The target was an AMP-dependent synthetase/ligase domain-containing protein from an unclassified Mycobacterium.

Target sequence: MLLIHDIAANNARRYPNKIALIDGDRRHSWSQLDDRARRLANVLLDRGLQAGDRVVVIARNCIEWPEISFGLSYAGLVAIPVNIRLAPDEVVHIVDDSGARAAIVHGDQFDRFAVPLV

Starting minibinder: MLSLKEVARKLAKKGYIFVFMQLPDSNSFSLIVFDKEGNVVGEIENAKNEEEFKEKLLELLEEIEEEEEEQ

All structures and binding outcomes here are computational predictions, and none was measured.

The first step, L4F+K36L+L61I, was predicted to be tolerated, with no real change, so the starting design remained the parent (the best design so far, on which each step was built). F4 settled against the target's V115, while I61 lost contact with the target's F110. Binder loop residue 36 kept its hydrogen bond to the target's R36, as expected for a bond made through the binder's backbone.

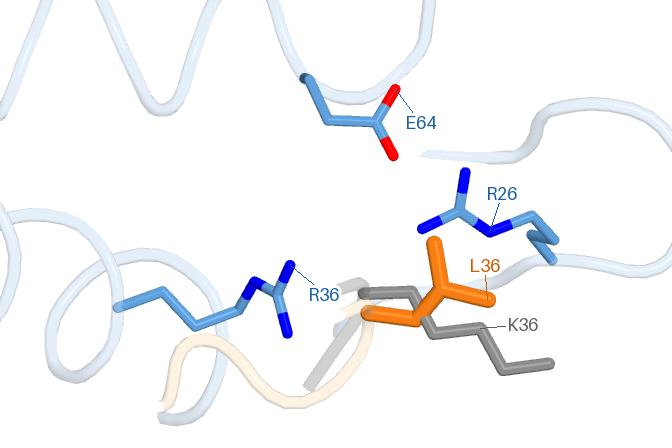
K36L near target R26, R36 and E64, with the old side chain gray, the new one orange and target residues blue. Only one of the repeated predictions is pictured each time, with dashes for its possible hydrogen bonds; a bond that most other predictions lack is treated as absent in the text.

F18L+I32F+L61R came out as severely damaging in the prediction. In the binder's first strand, L18 kept its backbone pairing with target V105 but no longer lay against G107. F32 met the same target residues as before, V43 and R47, and R61 left F110. Binder E37 and G38 each lost a backbone hydrogen bond to the target, so the bulkier ring at 32 may have disturbed the nearby loop.

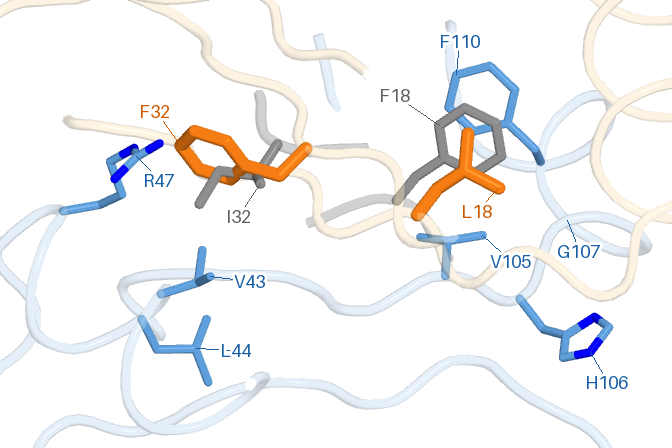
F18L and I32F with target V43, R47, V105, G107 and F110.

Heavy damage was also predicted for F20Y+P24L+L57E. Binder residue 20 switched its backbone partner from target A103 to V105, and L24 now paired with R101, suggesting that the strand had slipped by two residues. In the second helix, E57 lost the leucine's contact with target F110. A charge beside that hydrophobic ring was a plausible liability, though no substitution was tested alone.

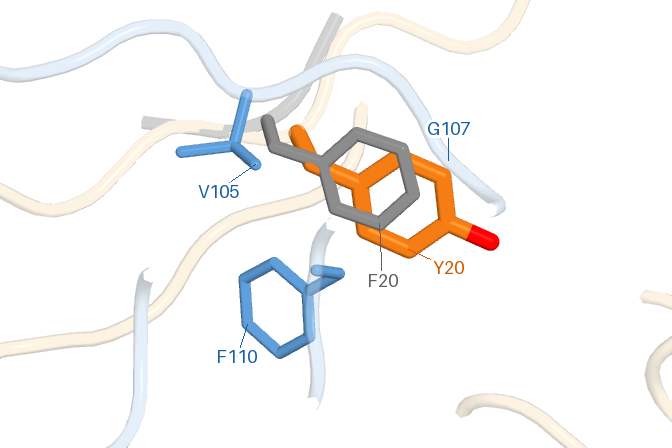
F20Y with target V105, G107 and F110, the old binder overlaid on the new pose.

The next step, F18L+F20W+Q22R, was predicted to be tolerated without being a gain. W20 traded the phenylalanine's broad hydrophobic contacts for target L117, and R22 added a salt bridge to target D96. All three positions kept their backbone pairing. Since F18L was accepted here, it probably did not cause the earlier damage by itself.

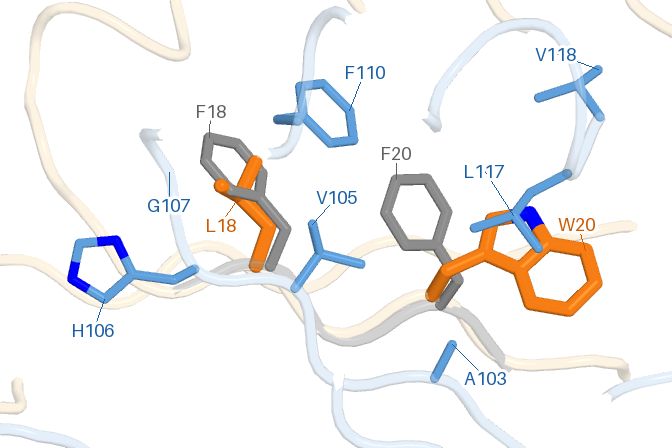
F20W and F18L with target A103, V105, F110 and L117.

Q22S+P24S+E37A was neutral in the prediction. S24 gave up the proline's contact with target R101, but S22 still paired with that residue's backbone, and A37 still hydrogen-bonded to target R36 and R39. The original side chains seemed to contribute little.

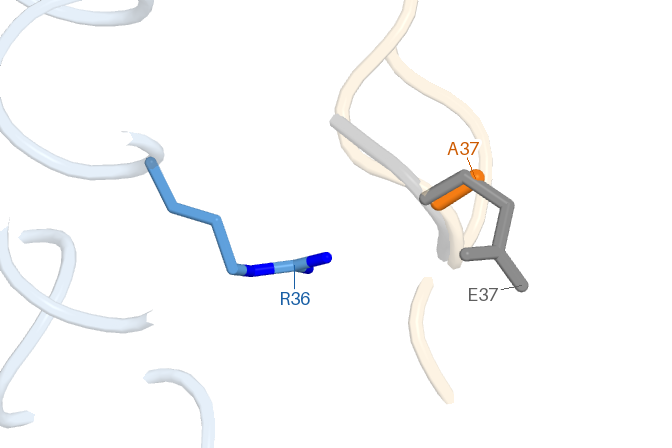
E37A beside target R36.

For A12L+I17W+M21W, the prediction was severely damaging. L12, in the first helix, pressed against target G107 and D108, which alanine had only grazed. W17 left target E64 and I68 for L40, I104 and H106, and W21 exchanged L49 for A102. Three larger side chains probably crowded the edge where the two proteins' strands met.

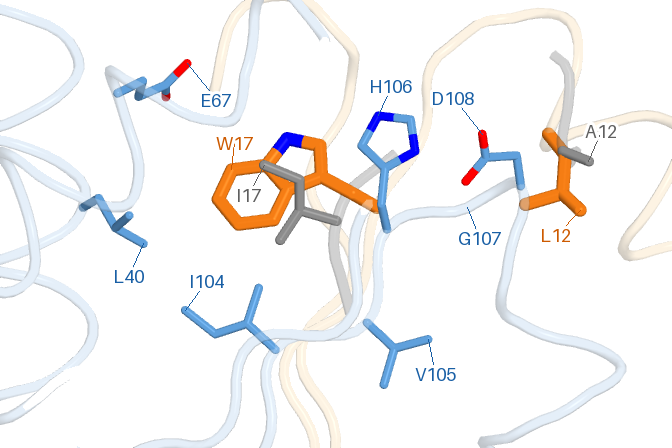
I17W and A12L with target L40, I104, H106, G107 and D108.

V19A+F20N+L23P was predicted to be tolerated, leaving the parent in place. A19 only brushed target L44 and I104, P23 lost G48, and N20 kept just its backbone bond to A103. Meanwhile, binder F29 and L31 picked up target V118 and F110, perhaps covering for the missing ring. Position 20 apparently did not need to be aromatic.

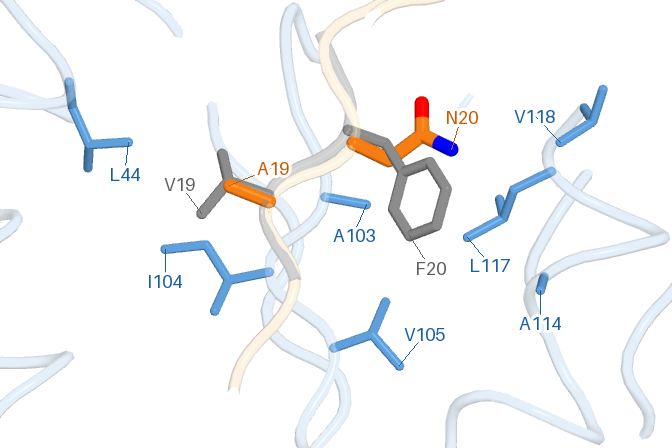
F20N and V19A with target L44, A103, I104 and V118.

The prediction for K5T+I32R+E43N was damaging. T5 no longer rested on target D111. In the binder's second and third strands, R32 lost the isoleucine's contact with target R47, and N43 lost the salt bridge to it. Removing a negative charge and adding a positive one near that arginine likely made a poor match.

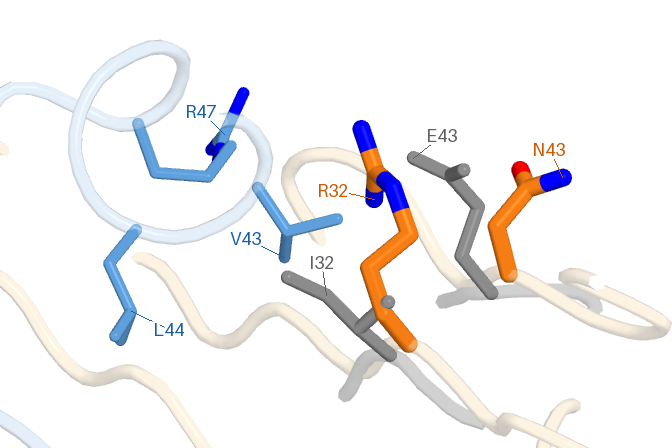
I32R and E43N with target V43, L44 and R47.

M21L+Q22F+V40A was predicted to be advantageous and became the parent. L21 preserved the contacts with target R47 and L49, while A40 largely withdrew from V43. Where glutamine had offered only backbone pairing with target R101, F22 kept that bond and spread its ring over V95, R101, A102 and A103. This added nonpolar contact was the likeliest source of the gain, although the three substitutions were not separated.

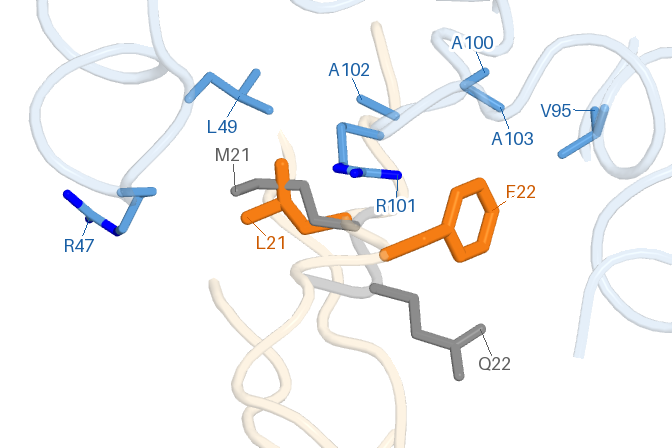
Q22F and M21L with target R47, L49, V95 and R101 to A103.

Against this new parent, P24A+K36Q+G38R was computed to be damaging. A24 loosened from target R101, and Q36 kept its backbone bond. R38 formed salt bridges with target E64 and E67, but it also sat close to the positive R26 and R36 and lost glycine's backbone bond to R39. Repulsion or a strained loop may have outweighed the new pairs.

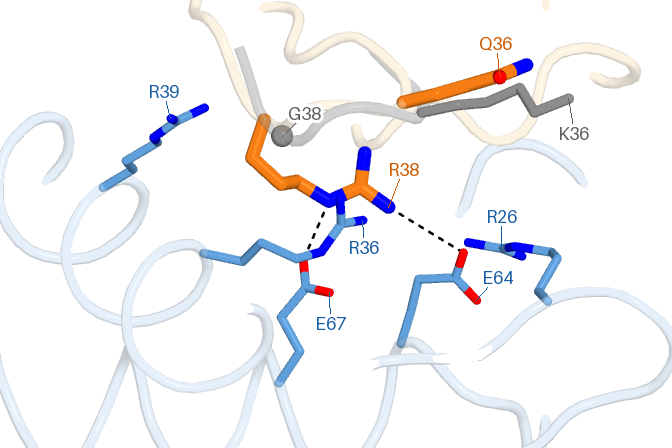
G38R and K36Q with target R26, R36, R39, E64 and E67.

L11I+A12L+E50L was predicted to be damaging as well. I11 lost the parent's contact with target F110, and L12 moved from D111 to G107, while L50 still lay on V118. Binder L4 also came away from target V115, hinting that extra bulk at 12 had displaced the first helix.

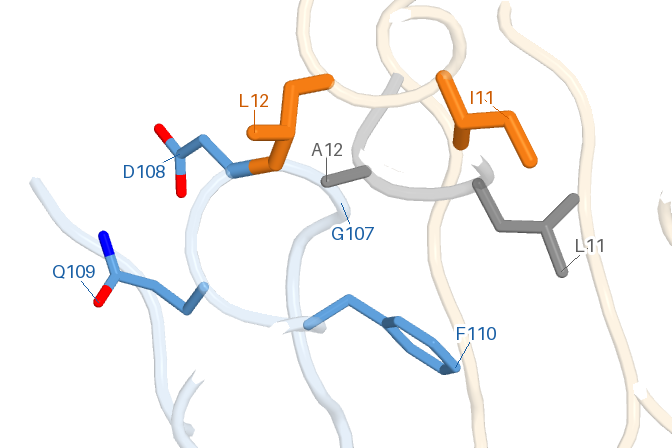
A12L and L11I with target G107 to F110, the old binder overlaid on the new pose.

With R9K+L21W+F22L, the modelled effect was damaging. K9 scarcely reached target D111, where arginine had rested. W21 gained target L44 and a hydrogen bond to the backbone of R47, but lost L49. L22 stayed on the target strand yet no longer reached V95, consistent with the phenylalanine's reach being useful.

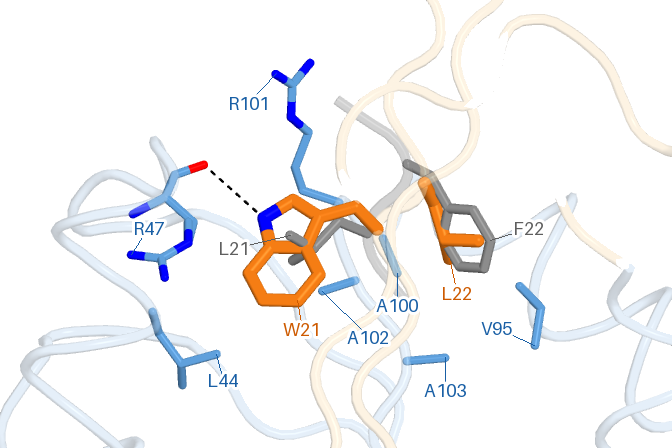
F22L and L21W with target L44, R47, V95 and A100 to A103.

L4K+V19M+E50W proved severely damaging in the prediction. K4 abandoned target V115, and binder residues 11 and 12 lost F110 and D111. M19 added target L40 to its contacts with L44 and I104, while W50 stayed on V118. A loosened first helix or an overfilled site at 19 could have been responsible, but the contacts did not explain so large a drop.

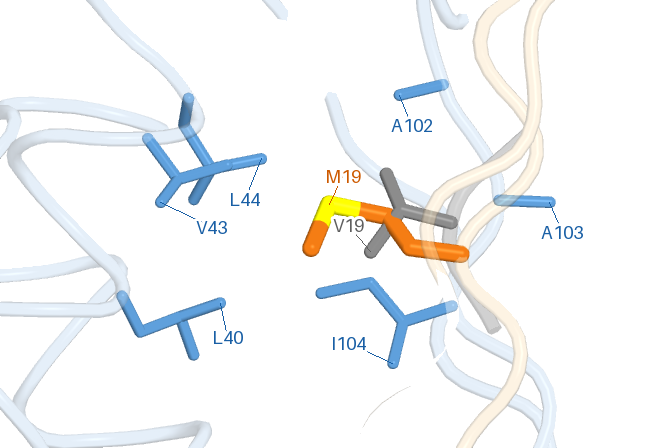
V19M with target L40, L44 and I104.

The step P24Y+G38D+F53Y was predicted to be damaging. The tyrosines added hydrogen bonds to the target backbone, Y24 at A100 and Y53 at A114. D38 formed a salt bridge with target R36 but approached the negative E67 and lost the bond to R39. Both charges had now been tried at 38 in poorer designs, suggesting that glycine better suited this mixed-charge patch.

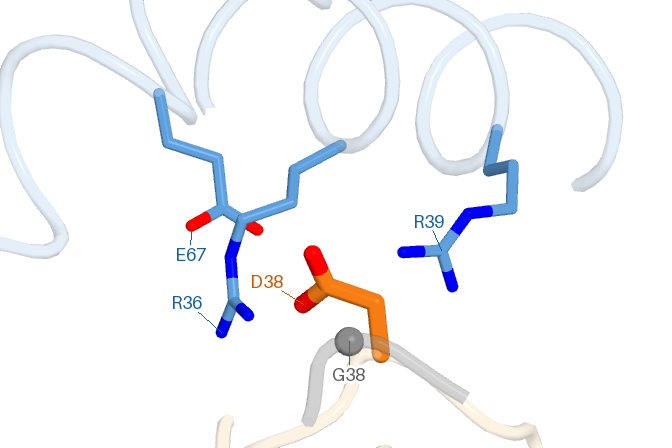
G38D with target R36, R39 and E67.

Y16F+F20V+E50K was predicted to be advantageous and was carried forward. F16 and V20 retained their backbone pairing with target G107 and A103, although V20 shed the ring's hydrophobic contacts. K50 stayed on target V118 and added a hydrogen bond to the backbone of V115, while binder K5 and R9 gained a hydrogen bond and a salt bridge with D111. Valine's preference for strands and these polar contacts may both have helped.

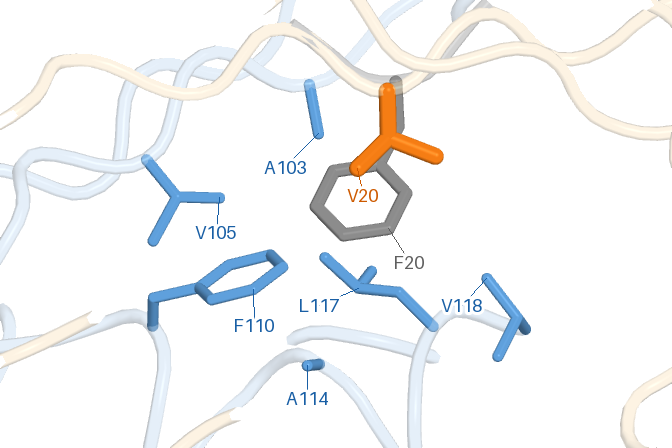
F20V with target A103, V105, F110, A114 and L117.

Severe damage was predicted for A8E+F34Y+E37N. E8 still touched target F110 but placed a negative charge beside D111, and binder K5 lost its hydrogen bond there. Y34 kept target L40 and V43, whereas N37 lost the backbone bond to R39. Repulsion between the two acids was the most evident suspect.

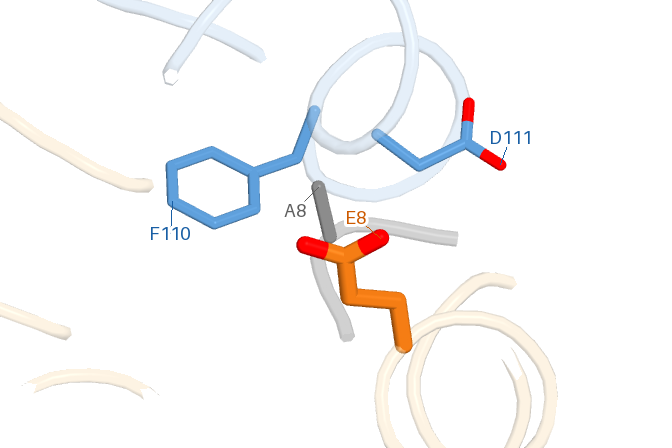
A8E with target F110 and D111, the old binder overlaid on the new pose.

A8D+V20T+E43P was also predicted to be severely damaging. No reliable bound structure emerged, so any explanation rested on the parent. D8 would again have put an acid near target D111, and P43 would have removed the salt bridge to R47 while disrupting a binder strand. T20 seemed less suspect, since a polar residue had been tolerated there.

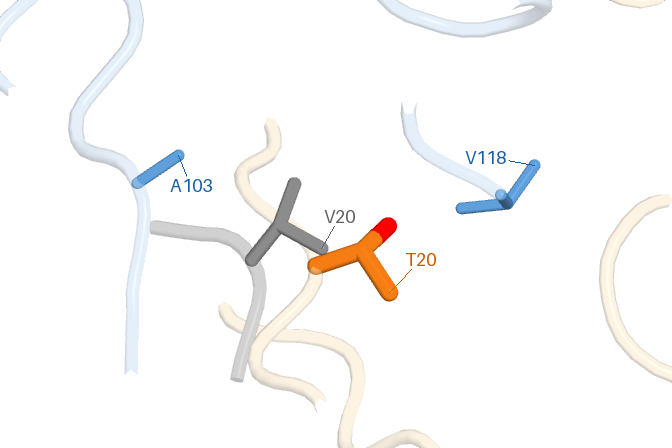
V20T with target A103 and V118, the variant overlaid on the parent's pose.

The computed effect of A8M+R9Q+A12I was damaging. M8 reached target D111 as well as F110, I12 traded F110 for G107, and Q9 replaced the salt bridge to D111 with a hydrogen bond. Binder L4, K5 and L11 each lost an interaction, as though the larger side chains had pushed the first helix out of position.

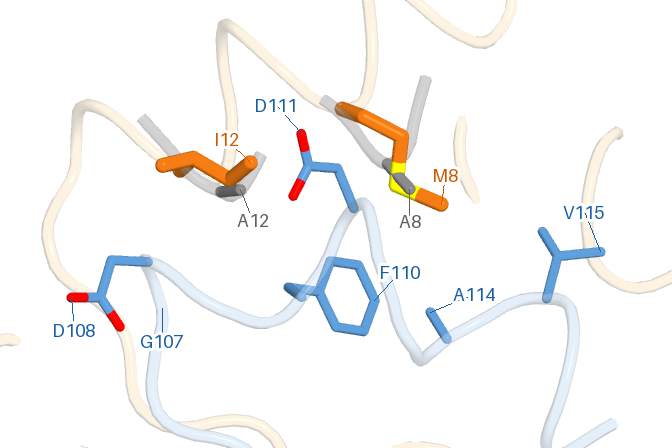
A12I and A8M with target G107, F110 and D111.

A12G+I17L+K36R was predicted to be advantageous and replaced the parent. G12 gave up alanine's close contact with target F110 and D111. L17 kept target E64 and I68 and added H106. The binder's R36 retained its backbone bonds to target R26 and R36, and lay against R26 despite their like charges. Extra room at 12 and a closer fit at 17 were plausible, though unproven, explanations.

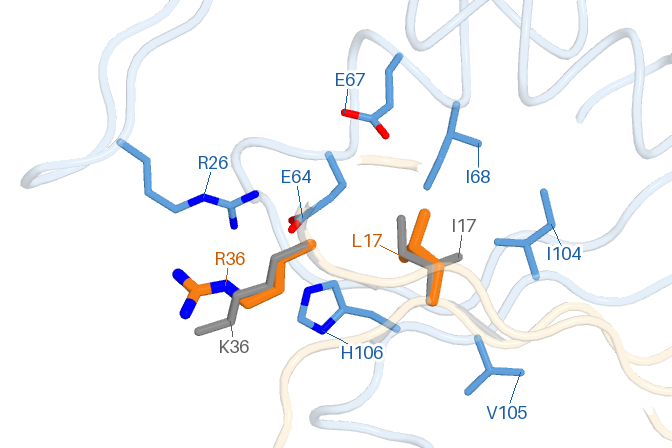
I17L and K36R with target R26, E64, I68 and H106.

That design was the best overall. It carried A12G+Y16F+I17L+F20V+M21L+Q22F+K36R+V40A+E50K, had a confidently modelled interface and was predicted to bind far better than the starting design.

Final minibinder: MLSLKEVARKLGKKGFLFVVLFLPDSNSFSLIVFDREGNAVGEIENAKNKEEFKEKLLELLEEIEEEEEEQ

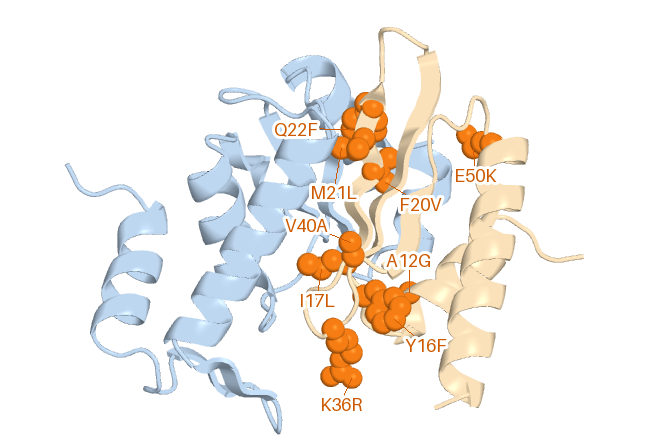
The final complex, with the target pale blue, the binder pale orange and side chains that differ from the start as orange spheres.

The predictions favored a binder that paired a strand with the target's, joining binder residues 16, 18, 20 and 22 to target G107, V105, A103 and R101 through the backbone. Along it, they favored medium aliphatic side chains at 17, 19 and 21, and a phenylalanine at 22 reaching target V95. Position 20 accepted varied side chains, with valine in the best design.

Around the strand, the favored design kept hydrophobic residues at 4, 18 and 57 against target V115 and F110, and at 32 and 34 against V43. It matched charges with K5 and R9 at target D111 and E43 at target R47, and used K50 to hydrogen-bond to the target backbone at V115 and V118. Small residues were preferred at 8 and 12, and glycine at 38. Because substitutions always came in groups, the warnings were inferences too: avoid acids at 8, bulk at 8 or 12, tryptophan at 17 or 21, charge at 38, and loss of the acid at 43.